The target is the phosphocarrier protein HPr from Bacillales.

Target sequence: MEKSFKITTAEGLHARPATILVSSVSPFTASVELLYNNKSVNLKSIMGVMAQAVPAGAVVTISANGTDAEELISKVTEVIISQGLGEEC

Starting nanobody, numbered sequentially along the chain: QVQLQESGGGLVQAGGSLRLSCAASGTSIEFFDAGWYRQAPGKERELVASITFLGSTDYADSVKGRFTISRDNAKNTVYLQMNSLKPEDTAVYYCAVKTAVNSDWDTAKKYWGQGTQVTVSS

This is the structural model for those sequences.
């Protein structure tokens, strides 16, 4: 299960936006990755997300696998939009 | 994964007040909806108050104006302030967190606390 987003925060996925993403997916059991620039990291890892150095305007893909993957993708989408982190694409 | 622990229940006289707390652990509940249910002896468990992760609140008619749900994300905790208590408010109160988007509380997967007893004497 996967979905792509254009990141619209001025700082990209640094510090606070990274924390928001990680917190939105942490309760789920599915494995989840953040793909950017042909590199993937564990979206449950704040250190991994920040290390990706995703800039403003970048397109990222969130990919989840497991029994609650659909619910995970729905929640992270809701959080990205409501918190002003990005747009679906 | 989410573990919920209620506290603050007890015995109180009619017209009195109690504040219930629900401390979450295992993961942050900051971006998830939370609610309080209650179950009186011989009755079904009912939702009495809910709060979305954005802060919007909703209440059962039987408690509206008397109960206030709130959350403190820094403490990973949800509260229920119960004022003007009546004997009919006597129940076990349960904290719940749901992870589903766009699902009613009735059908959503929920994480539950173990409950705290509230007894209102006349």
């Amino acid at each position: 299960m996967e979905k792509s987003f254009k990141i619209t925060t001025a700082e990209g996925l640094h510090a606070r936006p990274a924390t928001i993403l990680v917190s939105s997916v942490s309760p789920f059991t599915a494995s989840v990755e953040l793909l950017y620039n042909n590199k993937s990291v564990n979206l449950k890892s704040i250190m991994g997300v920040m290390a990706q150095a995703v800039p403003a305007g970048a397109v990222v893909t969130i990919s989840a696998n497991g029994t609650d993957a659909e619910e995970l993708i729905s929640k992270v989408t809701e959080v990205i939009i409501s918190q002003g982190l990005g747009e679906e694409c | 994964q989410v573990q919920l622990q209620e506290s603050g229940g007890g015995l109180v006289q009619a017209g009195g007040s109690l504040r219930l707390s629900c401390a979450a652990s295992g993961t942050s509940i900051e971006f998830f909806d939370a609610g309080w249910y209650r179950q009186a002896p011989g009755k079904e468990r009912e939702l009495v108050a809910s709060i979305t992760f954005l802060g919007s609140t909703d209440y059962a008619d039987s408690v509206k104006g008397r109960f206030t749900i709130s959350r403190d994300n820094a403490k990973n905790t949800v509260y229920l302030q119960m004022n003007s208590l009546k004997p009919e408010d006597t129940a076990v109160y349960y904290c719940a967190v749901k992870t589903a988007v766009n699902s009613d509380w009735d059908t959503a997967k929920k994480y539950w606390g173990q409950g705290t007893q509230v007894t209102v004497s006349s």

Every structure and binding effect described here is inferred by computation, and none has been measured.

How does the nanobody mutant S28N/F32Y/Y111F compare with the starting design? It scores below it and adopts a different pose. In CDR1, Phe32 originally packs against the target's Ser24, Pro27, Phe28 and Lys75, whereas Tyr32 only grazes HPr's Ser82 and Gln83. The binder's Ser28 and Tyr111 (CDR3) lightly touch target Pro27, and their replacements make no lasting contact. The added hydroxyl at 32 may suit a largely nonpolar patch poorly, but the three effects cannot be separated. The starting design remains the parent sequence, which changes only when a mutant outscores it.

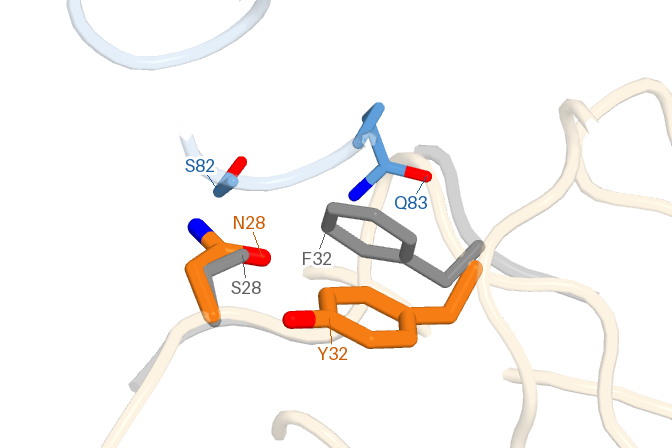
F32Y and S28N in superimposed binders near target Ser82 and Gln83, with old side chains gray, new ones orange and target residues blue. These views use one predicted model apiece and draw its polar contacts as dashes; only those that persist from model to model count as bonds in the text.

What happens with F32Y/V101R? Predicted affinity falls sharply, and no reliable binding arrangement emerges. Besides altering Phe32, this mutant changes Val101 in CDR3, which rests against Ser74, Lys75 and Glu78 on a target helix. Arginine might pair with that glutamate, but it is much longer than valine and brings a positive charge near the lysine. Either replacement could be responsible.

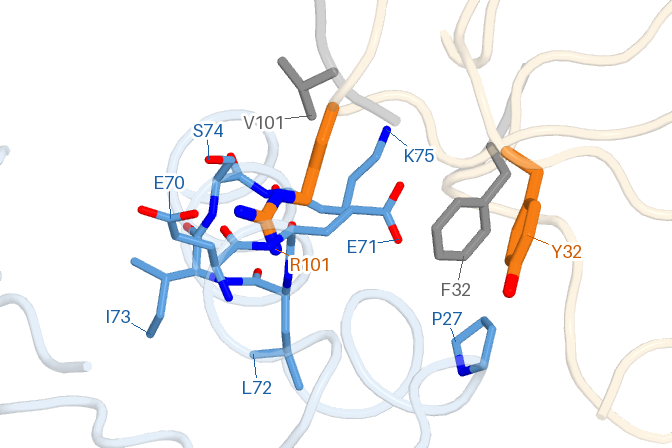
V101R and F32Y overlaid on the parent complex, with target Pro27, Glu71, Ser74 and Lys75 among the residues drawn.

What is the effect of A100H alone? The predicted loss is large, and the model cannot place the binder with confidence. In the parent sequence, Ala100 of CDR3 makes a backbone hydrogen bond to target Glu71. An imidazole ring may be hard to accommodate where the loop lies so close to the helix.

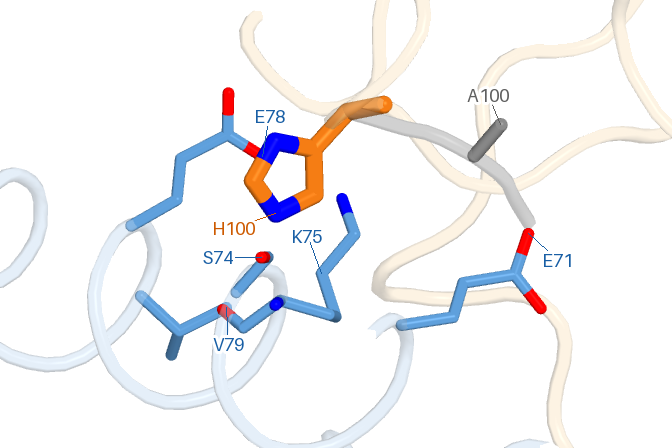
A100H overlaid on the parent complex beside target Glu71, Ser74, Lys75 and Glu78.

How does F31R/F32M/L54I fare? It underperforms badly in silico, with no dependable pose. The binder's Phe31 normally covers the target's Ile20, Ser23, Ser24, Val79 and Gln83 and makes a backbone hydrogen bond to Lys75, while Leu54 in CDR2 just brushes Gln83. Exchanging two adjacent, well-packed rings for flexible chains, one of them charged, probably matters more than the conservative change at 54.

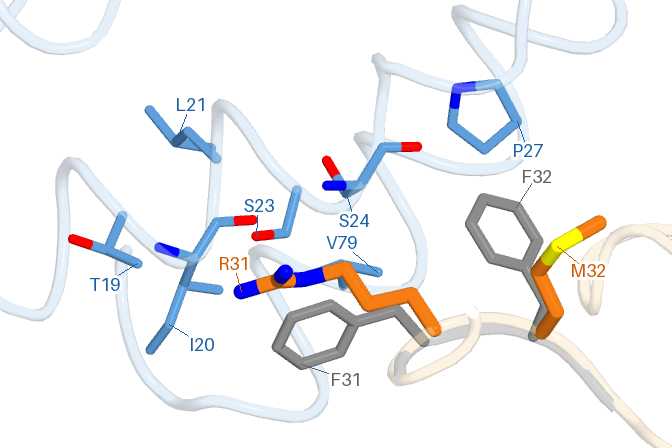
F31R and F32M overlaid on the parent complex near target Ile20, Ser23, Ser24, Pro27 and Val79.

What about F32L/F53K/V101P? This mutant scores far below the parent sequence, and its placement is uncertain. All three CDRs are altered at contact positions: Phe32 loses its ring, Phe53 gives up the ring that lies against target Glu78, and Val101 becomes a backbone-constraining proline. Any attraction between the new lysine and Glu78 appears insufficient to compensate.

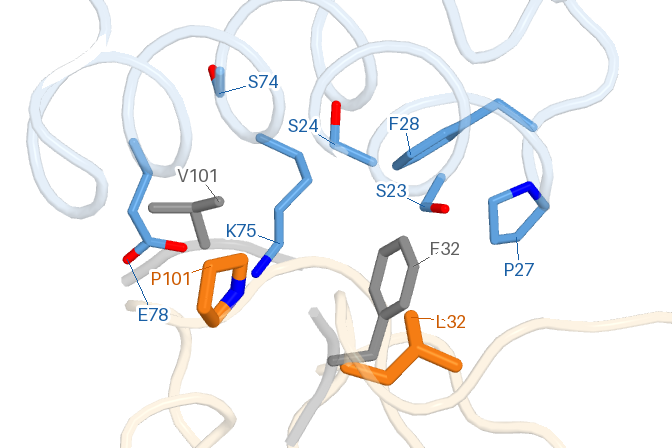
F32L and V101P overlaid on the parent complex, with target Pro27, Phe28, Ser74, Lys75 and Glu78.

What does T27Y do in CDR1? Predicted affinity rises. The binder's Thr27 packs only against the target's Pro27, while tyrosine reaches both Ser26 and Pro27, where a helix gives way to a loop. Aromatic rings stack well on proline, and the wider coverage is a plausible source of the gain. T27Y joins the parent sequence.

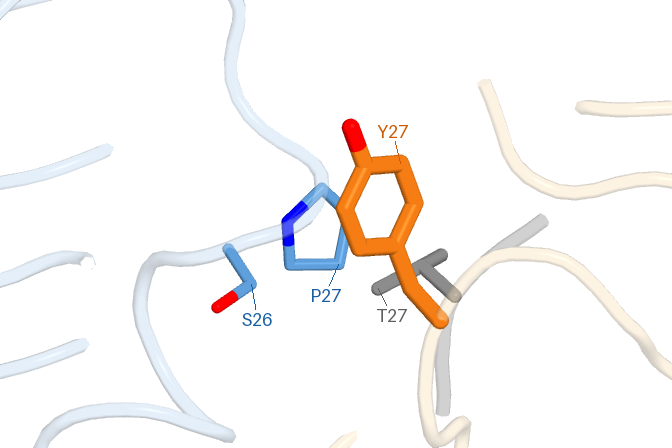
T27Y beside target Ser26 and Pro27.

How does Y27M/L54R/V101Y compare with this new parent? The modelled interface deteriorates markedly. Met27 keeps the contact with target Pro27 but loses Ser26. Tyr101 lies against the target's Ser74 and Glu78 without reaching Lys75 as valine does, and Arg54 skims only Ser82, where leucine skims Gln83 too. Coverage shrinks at all three sites, so none can be singled out.

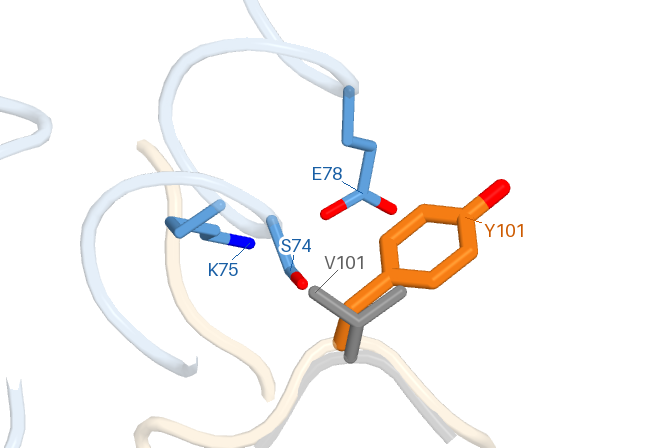
V101Y beside target Ser74, Lys75 and Glu78.

What follows from T99M in CDR3? The result is a steep predicted loss, with no trustworthy pose. The binder's Thr99 packs against target Phe28. Methionine would seem a reasonable partner for an aromatic ring, so the contacts offer no clear explanation for how poorly it does in this sequence.

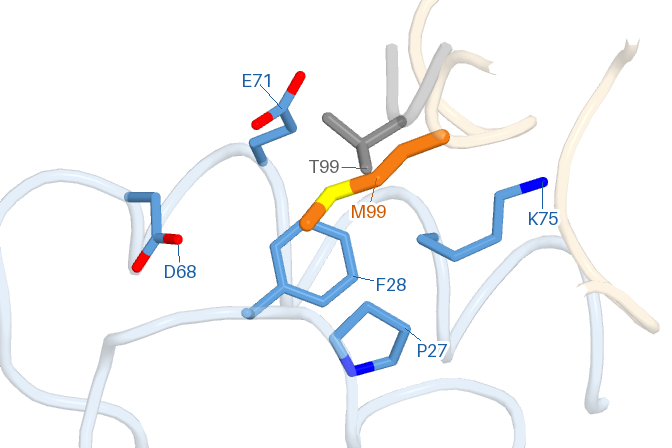
T99M overlaid on the parent complex near target Pro27, Phe28, Glu71 and Lys75.

What does F32L do by itself? Predicted affinity drops a long way, and the binder again lacks a well-defined position. Leucine is hydrophobic, yet it apparently cannot stand in for Phe32 among the target's Ser24, Pro27, Phe28 and Lys75. With the replacement now isolated, the likely lesson is that this patch needs the size and flat shape of a phenyl ring.

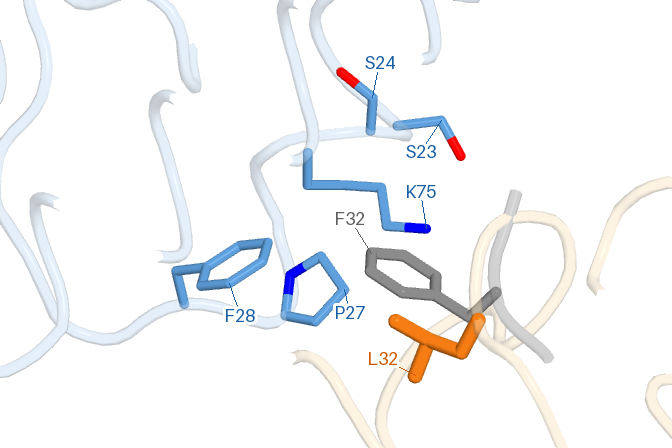
F32L with target Ser23, Ser24, Pro27, Phe28 and Lys75.

How does the CDR3 mutant T99P/K109G/K110R perform? It underperforms the parent sequence in silico and docks differently. The binder's Pro99 meets target Gln83, whereas Thr99 meets Phe28. Positions 109 and 110 make no persistent target contact before or after. Proline and glycine both alter backbone preferences, so a reshaped loop is one possible cause.

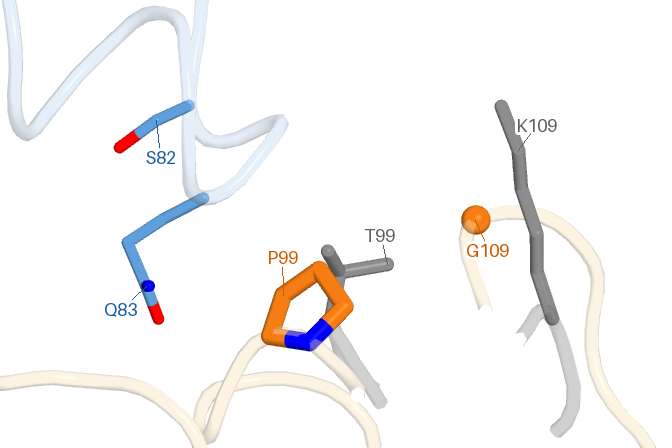
T99P and K109G in superimposed binders near target Ser82 and Gln83.

What is the outcome of F53Y/A100N? The mutant scores below the parent sequence. Tyr53 preserves the packing against target Glu78 and adds hydrogen bonds to Glu78 and Ser82, while Asn100, like alanine in this parent, only grazes target Glu71. These contacts do not account for the loss. New hydrogen bonds need not repay the cost of stripping water from polar groups, and the asparagine may carry its own penalty.

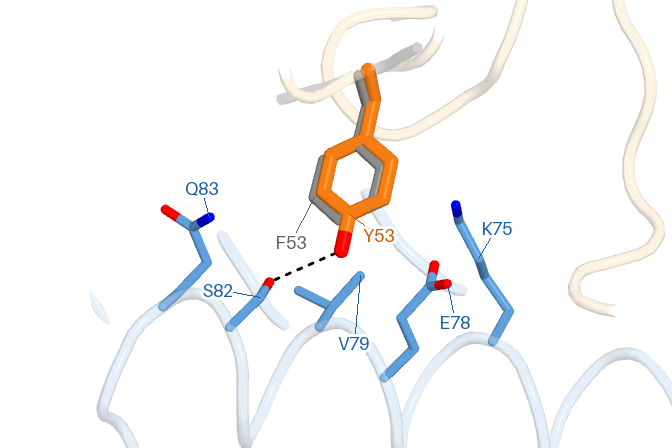
F53Y near target Lys75, Glu78, Val79, Ser82 and Gln83.

What happens when F53W/T99M/K109R are combined? The modelled interface improves. Where Phe53 touches only target Glu78, Trp53 hydrogen-bonds to it and spreads across Glu78, Val79, Ser82 and Gln83, as suits a broad ring bearing an NH donor. Met99 contacts target Pro27 as well as Phe28. Arg109 forms salt bridges with the target's Asp68 and Glu71, which lysine does not steadily reach. In CDR1, Phe31 picks up target Ser24 and releases Gln83, and Phe32 loses Ser24.

Since T99M alone gives a large predicted loss, its effect evidently depends on its companions, though the credit cannot be divided among them. All three pass into the parent sequence.

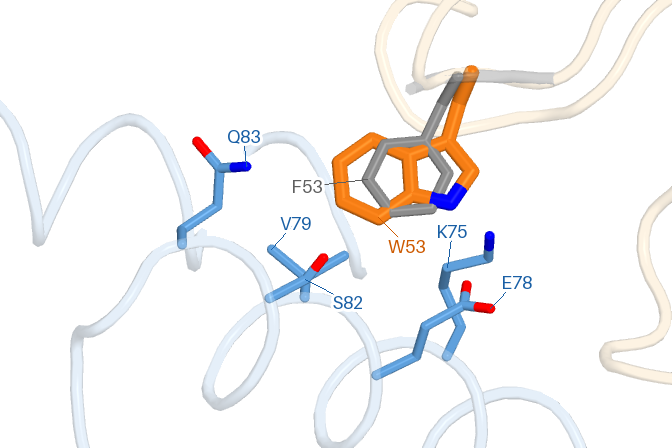
F53W near target Lys75, Glu78, Val79, Ser82 and Gln83.

How does M99K/R109K affect that design? It brings a large predicted loss and a changed pose. The binder's Lys99 lies against target Gln83, away from the Pro27 and Phe28 that methionine covers, and Lys109 holds neither of arginine's salt bridges. A charged group is probably unwelcome on that nonpolar loop, but both sets of contacts disappear together.

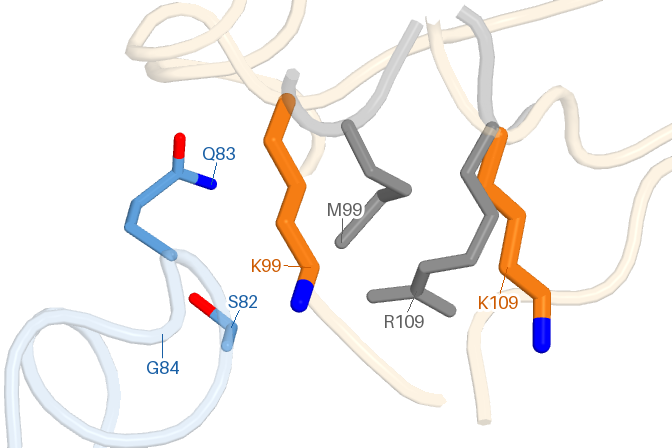
M99K and R109K in superimposed binders near target Ser82, Gln83 and Gly84.

Where does Y27S/M99V/A100Y stand? It scores well below the parent sequence, by a wide margin. The binder's Ser27 still touches target Ser26 and Pro27, though with much less surface to offer. Val99 retains only target Phe28, and Tyr100 now packs against Glu71. Elsewhere, Trp53 loses its hydrogen bond to Glu78 and its contact with Gln83, and Val101 comes off Glu78. Phe31 regains target Gln83 and Phe32 regains Ser24, which apparently does not offset the looser hold around Glu78.

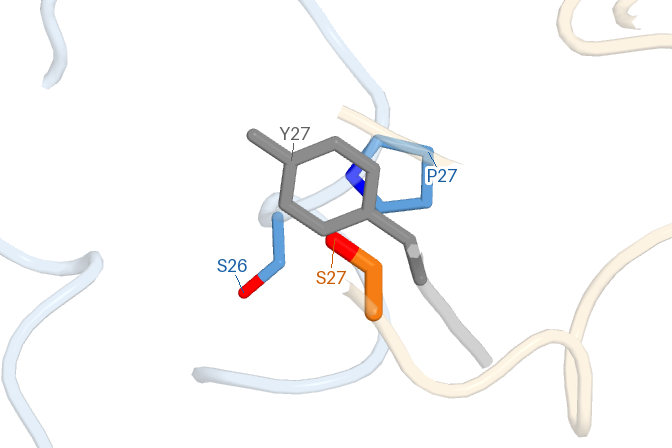
Y27S beside target Ser26 and Pro27.

What comes of M99W/V101T? Predicted affinity falls heavily, leaving no convincing pose. Tryptophan may be too bulky for Met99's place against target Pro27 and Phe28. Threonine resembles Val101 in shape but puts a hydroxyl where a methyl group sits beside the target's Ser74, Lys75 and Glu78. Either change, or both, could unsettle CDR3.

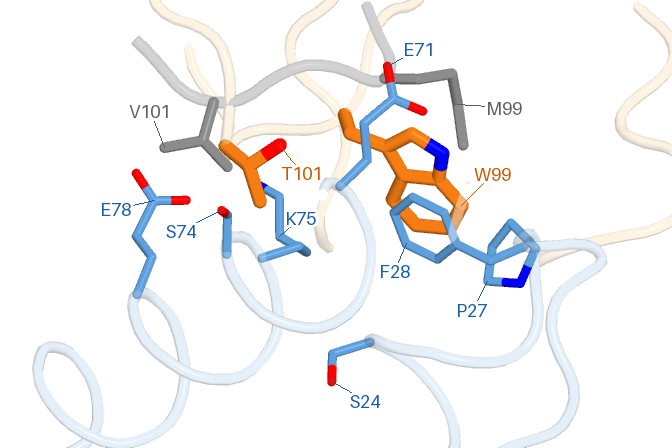
M99W and V101T overlaid on the parent complex, with target Pro27, Phe28, Ser74, Lys75 and Glu78.

What is the effect of R109H/Y111I? This mutant outperforms the parent sequence in silico. His109 trades arginine's two salt bridges for a hydrogen bond and packing with target Glu71. Ile111 has no stable target contact, so Tyr111's hydrogen bond to the backbone of target Pro27 is lost. The contacts alone do not explain the gain, although a compact histidine may fit Glu71 with less loss of flexibility. Both replacements are carried forward.

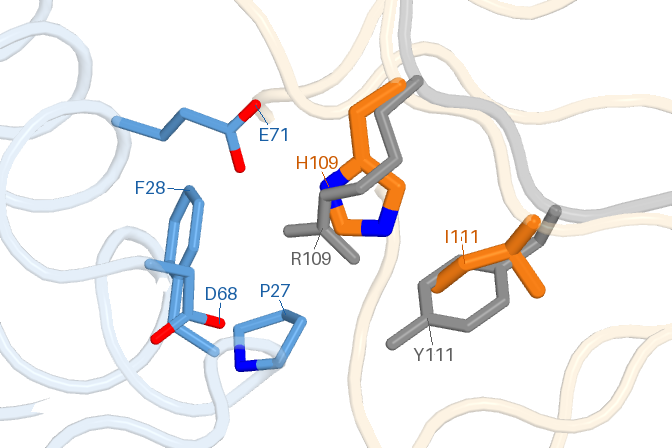
R109H and Y111I with target Pro27, Phe28, Asp68 and Glu71.

How does Y27M behave on its own? The modelled interface deteriorates. As in the earlier triple mutant, the binder's Met27 touches target Pro27 but misses Ser26. This isolated comparison suggests that a flexible hydrophobic chain covers the spot less well than tyrosine's ring.

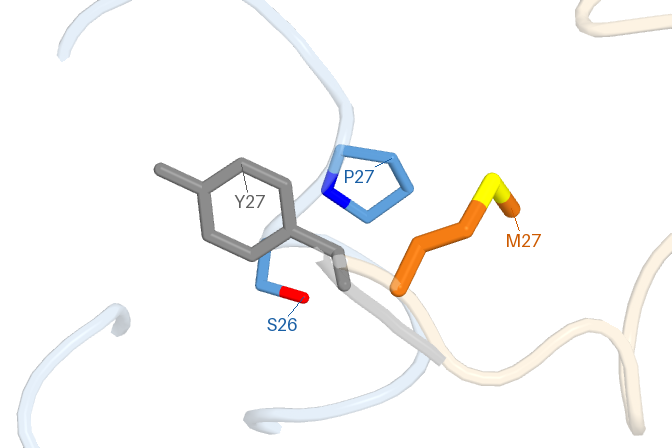
Y27M beside target Ser26 and Pro27.

And what does Y27G do? It produces a large predicted loss. With no side chain, the binder's Gly27 maintains contact with neither Ser26 nor Pro27 of the target. The effect also spreads: Trp53 loses target Val79 and Gln83, while Phe31 picks up Gln83. Tyr27 may therefore help seat the whole binder, and glycine may also loosen CDR1. The parent sequence keeps its tyrosine.

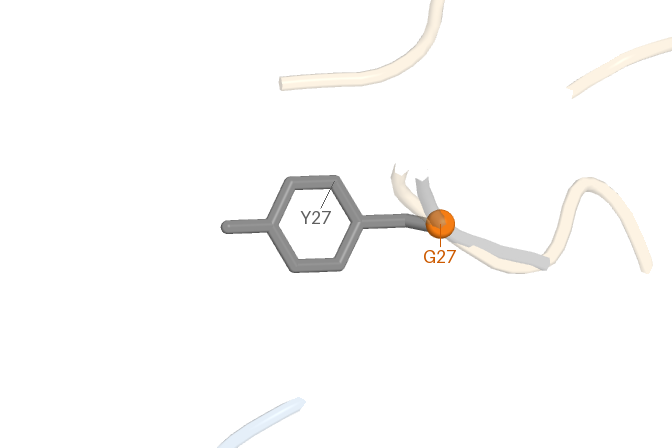
Y27G in superimposed binders, with no target residue close enough to be drawn.

The best design overall is the one reached with R109H/Y111I. It differs from the start by T27Y/F53W/T99M/K109H/Y111I, scores far above it and has a confidently predicted interface.

Final sequence: QVQLQESGGGLVQAGGSLRLSCAASGYSIEFFDAGWYRQAPGKERELVASITWLGSTDYADSVKGRFTISRDNAKNTVYLQMNSLKPEDTAVYYCAVKMAVNSDWDTAHKIWGQGTQVTVSS

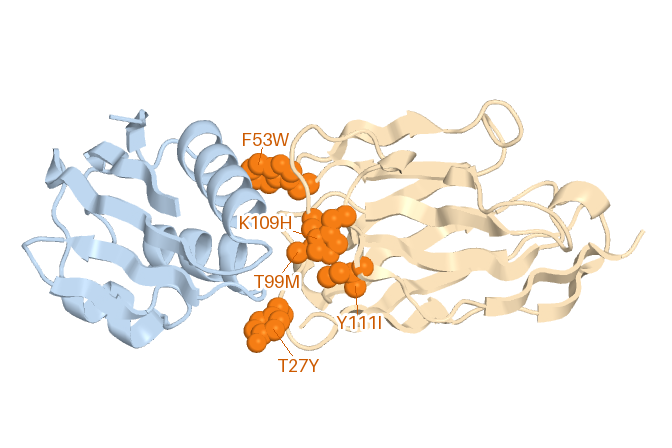
The final complex, with the target pale blue, the binder pale orange and side chains that differ from the start shown as orange spheres.

For this target, the predictions favor aromatic and nonpolar side chains spread over two helices and the Pro27–Phe28 loop. In CDR1, they favor Tyr27 against the target's Ser26 and Pro27, Phe31 over Ile20, Ser23, Ser24 and Val79 with a backbone hydrogen bond to Lys75, and Phe32 against Pro27, Phe28 and Lys75. The binder's framework Val2 also rests on target Pro27. Single replacements directly support the rings at binder positions 27 and 32.

Along the target helix running through Glu71 and Gln83, the favored design uses a broad hydrogen-bonding ring, Trp53, at Glu78, a compact nonpolar Val101 against Ser74, Lys75 and Glu78, and His109 at Glu71. Its Met99 covers the target's loop, but is supported only in combination with other replacements. Binder position 100 does best as alanine among the residues tried, and position 111 needs no target contact.

The predictions argue against giving up the rings at binder positions 27 and 32 and against histidine at 100. Less directly, since these changes come only in groups, they disfavor positive charges at 31, 53, 99 and 101 and proline at 99 or 101. They also give no reason to add hydrogen bonds or salt bridges for their own sake: broad packing that preserves the pose is the better guide to predicted affinity.